User: Here is the target, a DUF3990 domain-containing protein from Bacillus mycoides: MARLSEIISNTKYLDHLEISLYHGTNTYYLEYFKEHGIRRIDTEKPRDFGTGFYLTTNYWQALDYAKNYSISTYDPMVVCCFITLGDLRSFANHLLIDDYNDQWLETIVRGRCCDQDKPLHQEYDWIYGRCGDGKTYIFNRKLKECNDDHEKLLEIIQPSMLTPVQTFPHYEYDQLWVGSDEVIKKLKNTHIIYKKGVEEIEFTIPVQQ

And here is the starting design, a 68-residue minibinder: DFDDIDDFDDFEELFDFFRKKLKGAKSPADREFYSIILDFLDFQGFHQGDAFFLRRRKRDIKELIAAR

Backbone model:
Amino acid sequence: MARLSEIISNTKYLDHLEISLYHGTNTYYLEYFKEHGIRRIDTEKPRDFGTGFYLTTNYWQALDYAKNYSISTYDPMVVCCFITLGDLRSFANHLLIDDYNDQWLETIVRGRCCDQDKPLHQEYDWIYGRCGDGKTYIFNRKLKECNDDHEKLLEIIQPSMLTPVQTFPHYEYDQLWVGSDEVIKKLKNTHIIYKKGVEEIEFTIPVQQ
Amino acid sequence: DFDDIDDFDDFEELFDFFRKKLKGAKSPADREFYSIILDFLDFQGFHQGDAFFLRRRKRDIKELIAAR
């Protein structure tokens, strides 16, 4: 599978091409997105890259999350937006982590453990990486074994402990985390996709205006 | 020659079309161009199976061809 690092570096052909980005949620938030658009969201729960806004390049991933996030009253909903590869590359303060490696793991430890003290959004405009939230029980168990000392956690935790099974769809899941308002301003042509009952309803709404 | 793009019904057909173009390419410039299209389709196309997104990818490819 092609990696973001391979396509984003192609200034000859791909600079003006828009990539599709998706956010899985539910229709409880429909009026919120209509009113506010996409915004960086503070959260009390630990997340892989901490405070920010989480997108994926994978529509099926976003839909799967939306289905699991939905309750009986609210339907799954996918927020879709676009950014050019040129605009994405223009942000020098970014991390591009295509693989389940030590950098990926170190970044997740910082995002989950240090969001109040040393949040990633103060240093990076965007981060692209694999998802680590499928095995948070292993992460939390290892952190507890270290008495919540994330520096000691880094001595014992290995990328393989958080890596999804390679034959599962979750192995291909990714996230483009947005940490800054400047990246949000570059997101284009936002629209919302959702199902209602038996029939699917798709429509486009403007955001960030 | 690229008029066939609108006739494809899924990402596999679109991907295979450019795979055949790459295999038959006569110049380094054409091989580079087709390889980049395949890389982009593999990155974005594999994660989308809906007709809406297939139409979007076809448009993107046509824009790349026109801009060449």

How does it sit?

Advisor: It binds through its third and fourth helices and the loop between them. Helix 3 lies along the target's N-terminal stretch, while helix 4 covers the strands carrying target E18, Y22, F82 and I193. Every structure and binding effect here is computed rather than measured.

User: The first candidate changes binder F52, which packs on target H191. What does F52Y do to affinity?

Advisor: It leaves predicted affinity about the same. Tyrosine keeps the packing and hydrogen-bonds to H191, perhaps only replacing a bond to water. F52 stays.

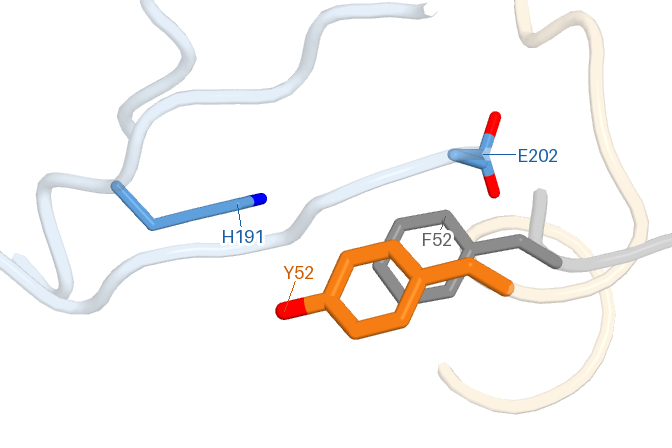
F52Y near target H191 and E202, with the old side chain gray, the new one orange and target residues blue. In every panel, a dashed line is a polar contact in that particular model; the description keeps to bonds found in a majority of the models.

User: Binder R56 forms a salt bridge with target E18 and packs on F82. Does the R56Y variant bind less or more avidly?

Advisor: About equally, by prediction. Tyrosine still packs on F82 and trades the salt bridge for a hydrogen bond to target N189. R56 stays.

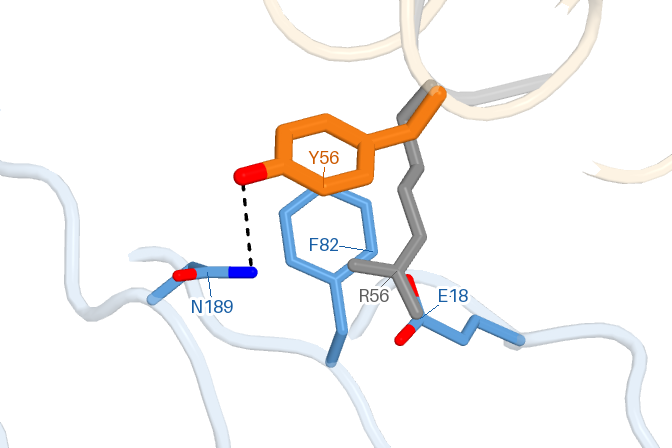
R56Y with target E18, F82 and N189, the old binder overlaid on the new pose.

User: Binder D39 sits close to target E6, also negative. Is binding worse or better with D39K?

Advisor: Better, as modelled. Lysine only grazes target A2, E6 and I7, so the gain probably reflects a more compatible charge rather than a firm new contact. This becomes the best design so far.

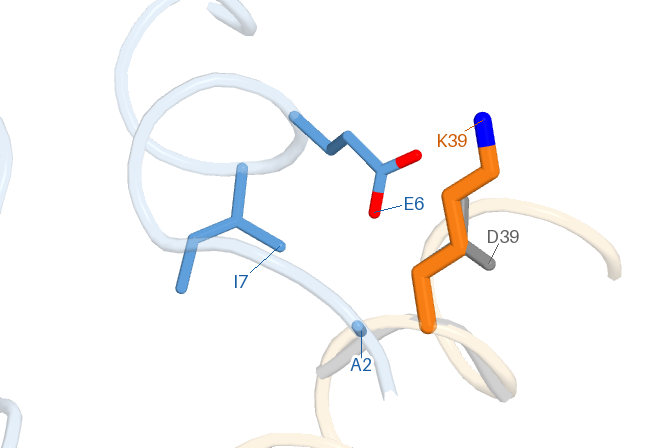
D39K beside target A2, E6 and I7.

User: Back to binder R56, against target E18 and F82. Tell me what R56G does to affinity.

Advisor: Predicted affinity hardly moves. Glycine makes no lasting target contact, which suggests the arginine's contacts add little net benefit. The substitution is not kept.

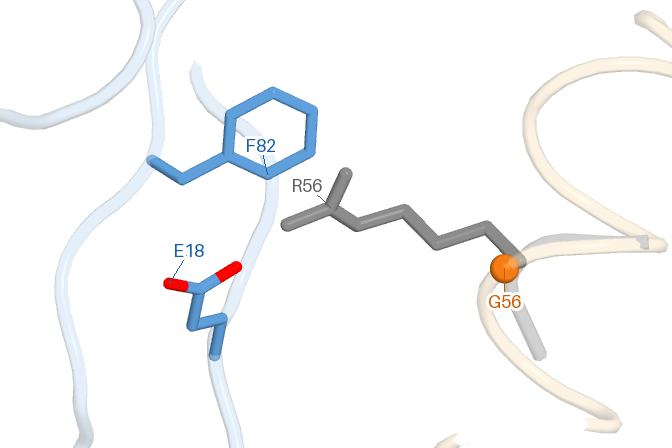
R56G with target E18 and F82.

User: Binder F33 packs on target Y13. Does F33R bind less or more avidly than the best design so far?

Advisor: Less avidly, in the prediction. Arginine scarcely reaches Y13, and a flexible, charged chain is probably a poor replacement for ring-against-ring packing. F33 stays.

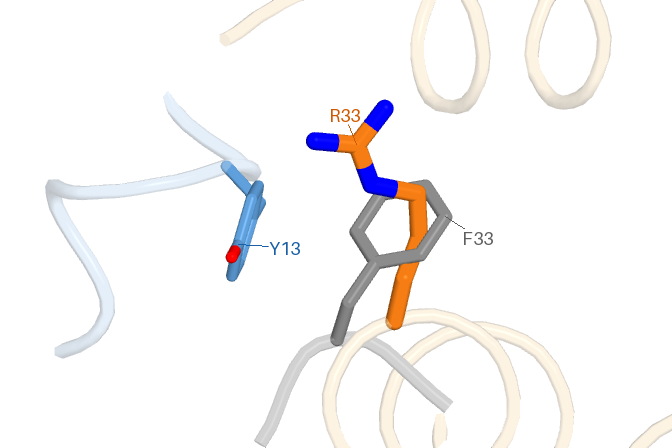
F33R next to target Y13.

User: Its neighbor E32 forms a salt bridge with target K12 and packs on Y13. Is binding worse or better with E32L?

Advisor: Predicted binding is worse. Leucine holds neither contact, and binder I36 loses its packing on target N10. The charge pair likely secures this end of the helix, so E32 stays.

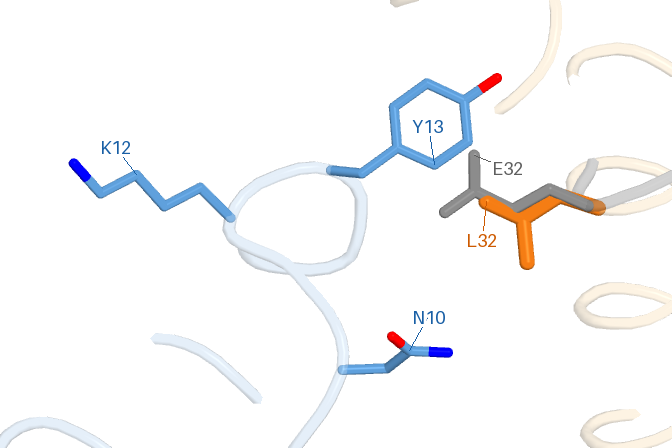
E32L with target N10, K12 and Y13.

User: Binder K39 lightly touches target A2, E6 and I7. What does K39I do to affinity?

Advisor: It lowers the computed affinity. Isoleucine packs on I7, but that apparently cannot replace a positive charge near E6. Lysine's advantage therefore seems to go beyond removing the aspartate, and it stays.

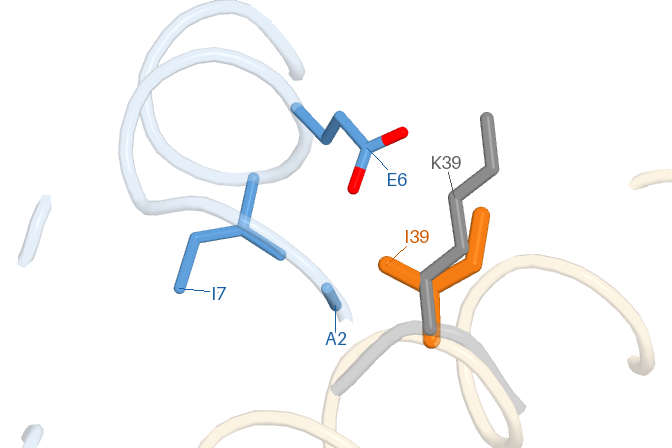
K39I beside target A2, E6 and I7.

User: Binder F43 nestles among target A2, R3, L4, I7, I19 and T57. Does F43H bind less or more avidly?

Advisor: Less avidly, according to the model. Histidine hydrogen-bonds to the A2 backbone but loses R3 and I19, and binder Q44 loses its hydrogen bond to the T57 backbone. This largely hydrophobic pocket seems to prefer the larger, nonpolar ring, so F43 stays.

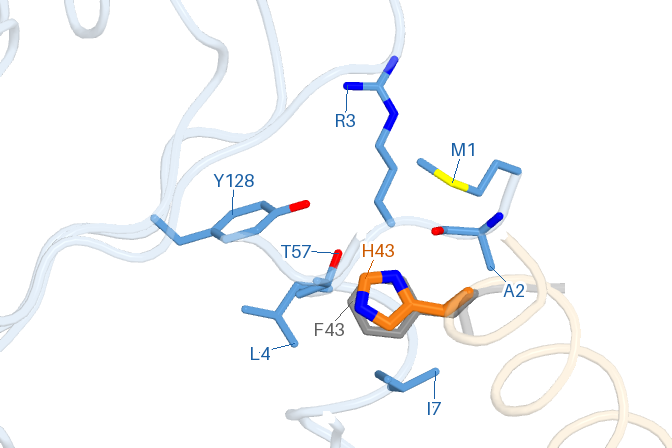
F43H among target A2, R3, L4, I7 and T57.

User: With F43 in that same pocket, is binding worse or better with F43K?

Advisor: Far worse, by prediction. No reliable bound structure emerges, so there are no contacts to interpret. Burying a charge among those nonpolar side chains is plausibly very costly, and the candidate is dropped.

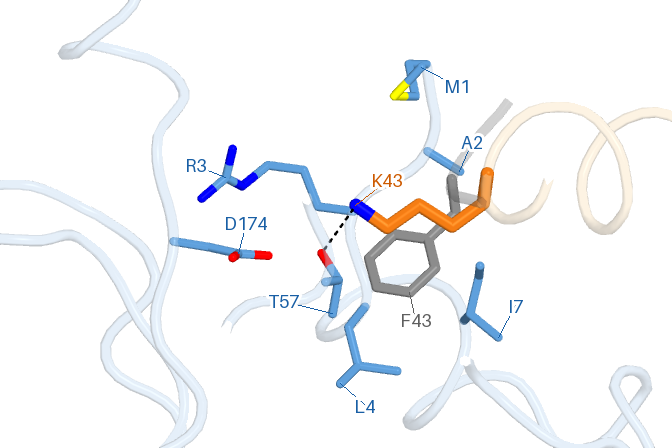
F43K with target A2, R3, L4, I7 and T57.

User: Binder D50, in the loop, has no stable contact now, though it started near target E200 and E202. Tell me what D50N does to affinity.

Advisor: It raises predicted affinity. Asparagine only brushes target I193, E200 and E202, while binder F53 regains packing on I193. Removing a negative charge beside these glutamates probably lets the region settle. The best design so far now carries D39K and D50N.

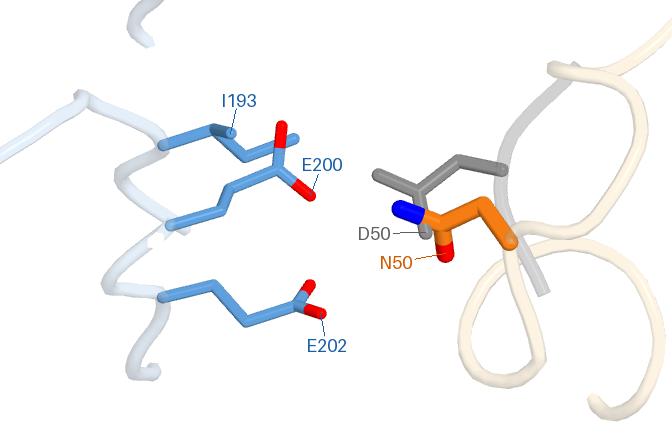
D50N near target I193, E200 and E202, the old binder overlaid on the new pose.

User: Binder E63 has no consistent target contact. Does E63K bind less or more avidly?

Advisor: About equally, as computed. Lysine just skims target H16, probably too peripheral a contact to matter. E63 stays.

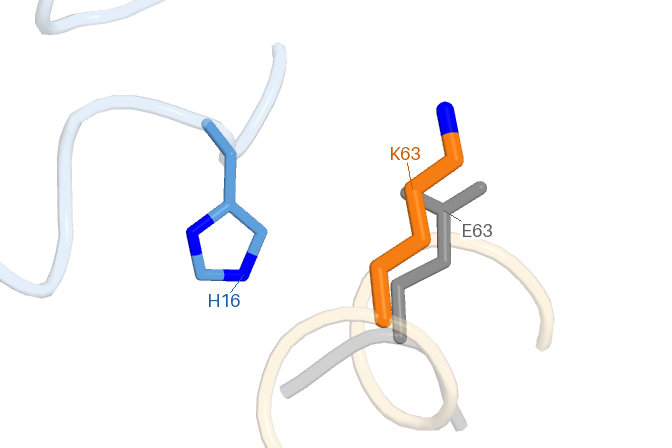
E63K near target H16.

User: Binder R59 currently forms a salt bridge with target E18. Is binding worse or better with R59K?

Advisor: Neither; predicted binding is essentially unchanged. Lysine loses the bridge, which may be dispensable because binder R56 also pairs with E18. R59 stays.

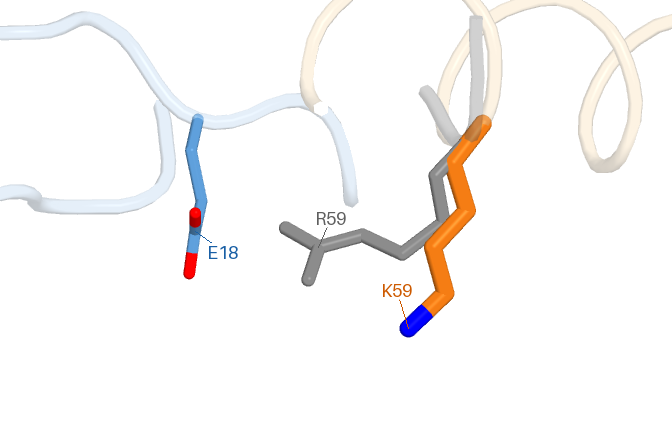
R59K with target E18.

User: Binder H47, in the loop, now packs on target Y59. What does H47R do to affinity?

Advisor: The predicted affinity stays about level. Arginine packs on target M1 and N58, hydrogen-bonds to T57 and forms a salt bridge with D174, while binder Q44 loses its bond to the T57 backbone. The contacts don't explain why so many additions bring no clear gain. H47 stays.

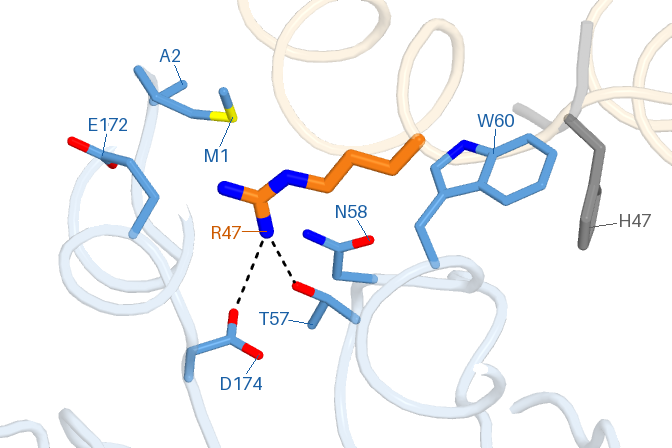
H47R with target M1, T57, N58 and D174, the old binder overlaid on the new pose.

User: Binder N50 lightly touches target I193, E200 and E202. Does N50R bind less or more avidly?

Advisor: About equally, in the model. Arginine forms salt bridges with both glutamates and packs on target Y59 and I193. What counts here is probably the absence of negative charge, with surface salt bridges adding little. N50 stays.

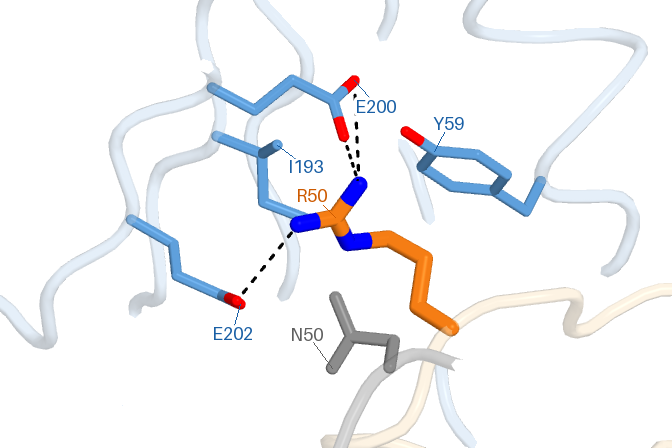
N50R with target Y59, I193, E200 and E202.

User: Binder R56 still contacts target E18 and F82. With K39 and N50 both present, is binding worse or better with R56Y?

Advisor: Neither, as far as the prediction can tell. Tyrosine hydrogen-bonds to target E18 and N189 and packs on F82. Arginine, tyrosine and glycine all fare similarly, suggesting a tolerant position. R56 stays.

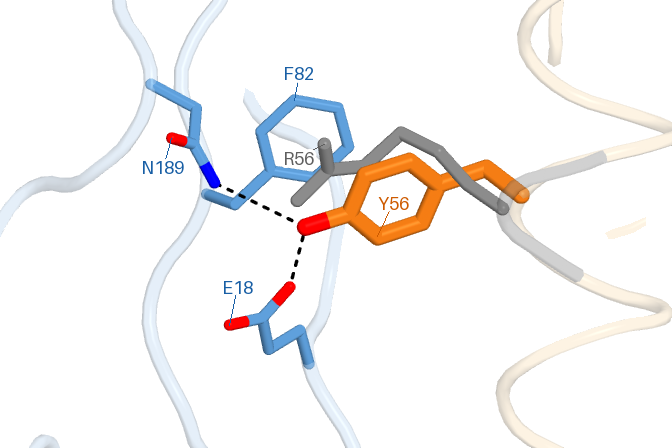
R56Y with target E18, F82 and N189.

User: Binder F40 packs on target L17. Tell me what F40Y does to affinity.

Advisor: It raises the computed affinity. Tyrosine packs on target L14, L17, E18 and L85 and hydrogen-bonds to the E18 backbone. Binder R57 also gains a salt bridge with E18, and binder D60 a hydrogen bond to its backbone. The hydroxyl likely anchors the ring against the leucines and helps organize its neighbors. This substitution is kept.

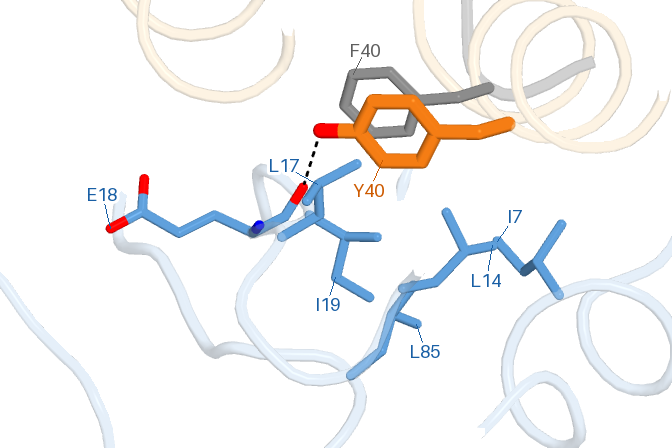
F40Y among target L14, L17, E18 and L85.

User: Which design is best overall?

Advisor: The one combining D39K, D50N and F40Y. It is predicted to bind far better than the start, with a confidently modelled interface. Its sequence is: DFDDIDDFDDFEELFDFFRKKLKGAKSPADREFYSIILKYLDFQGFHQGNAFFLRRRKRDIKELIAAR

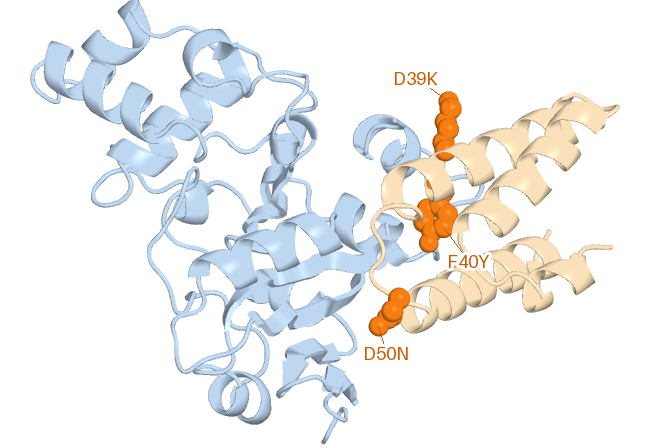
The final complex, with the target pale blue, the binder pale orange and the side chains that differ from the start as orange spheres.

User: So what does this target want from a binder?

Advisor: The predictions favor a helix 3 anchored by aromatic rings: F43 in the pocket around target L4, I7 and I19, F33 on target Y13, and Y40 against target L14 and L17, bonded to the E18 backbone. They also favor acidic E32 opposite target K12, positive K39 near target E6, and a neutral or positive residue at binder position 50.

Binder I36, F53 and L64 supply further hydrophobic packing, and R57 polar contacts, though none is tested by substitution. Binder positions 47, 52, 56, 59 and 63 tolerate the changes tried, and extra hydrogen bonds or salt bridges there bring no clear predicted gain.

The things to avoid are acidic side chains facing target E6, E200 or E202, leucine or isoleucine in place of the charges at binder positions 32 and 39, and polar or charged replacements for F33 and, above all, F43.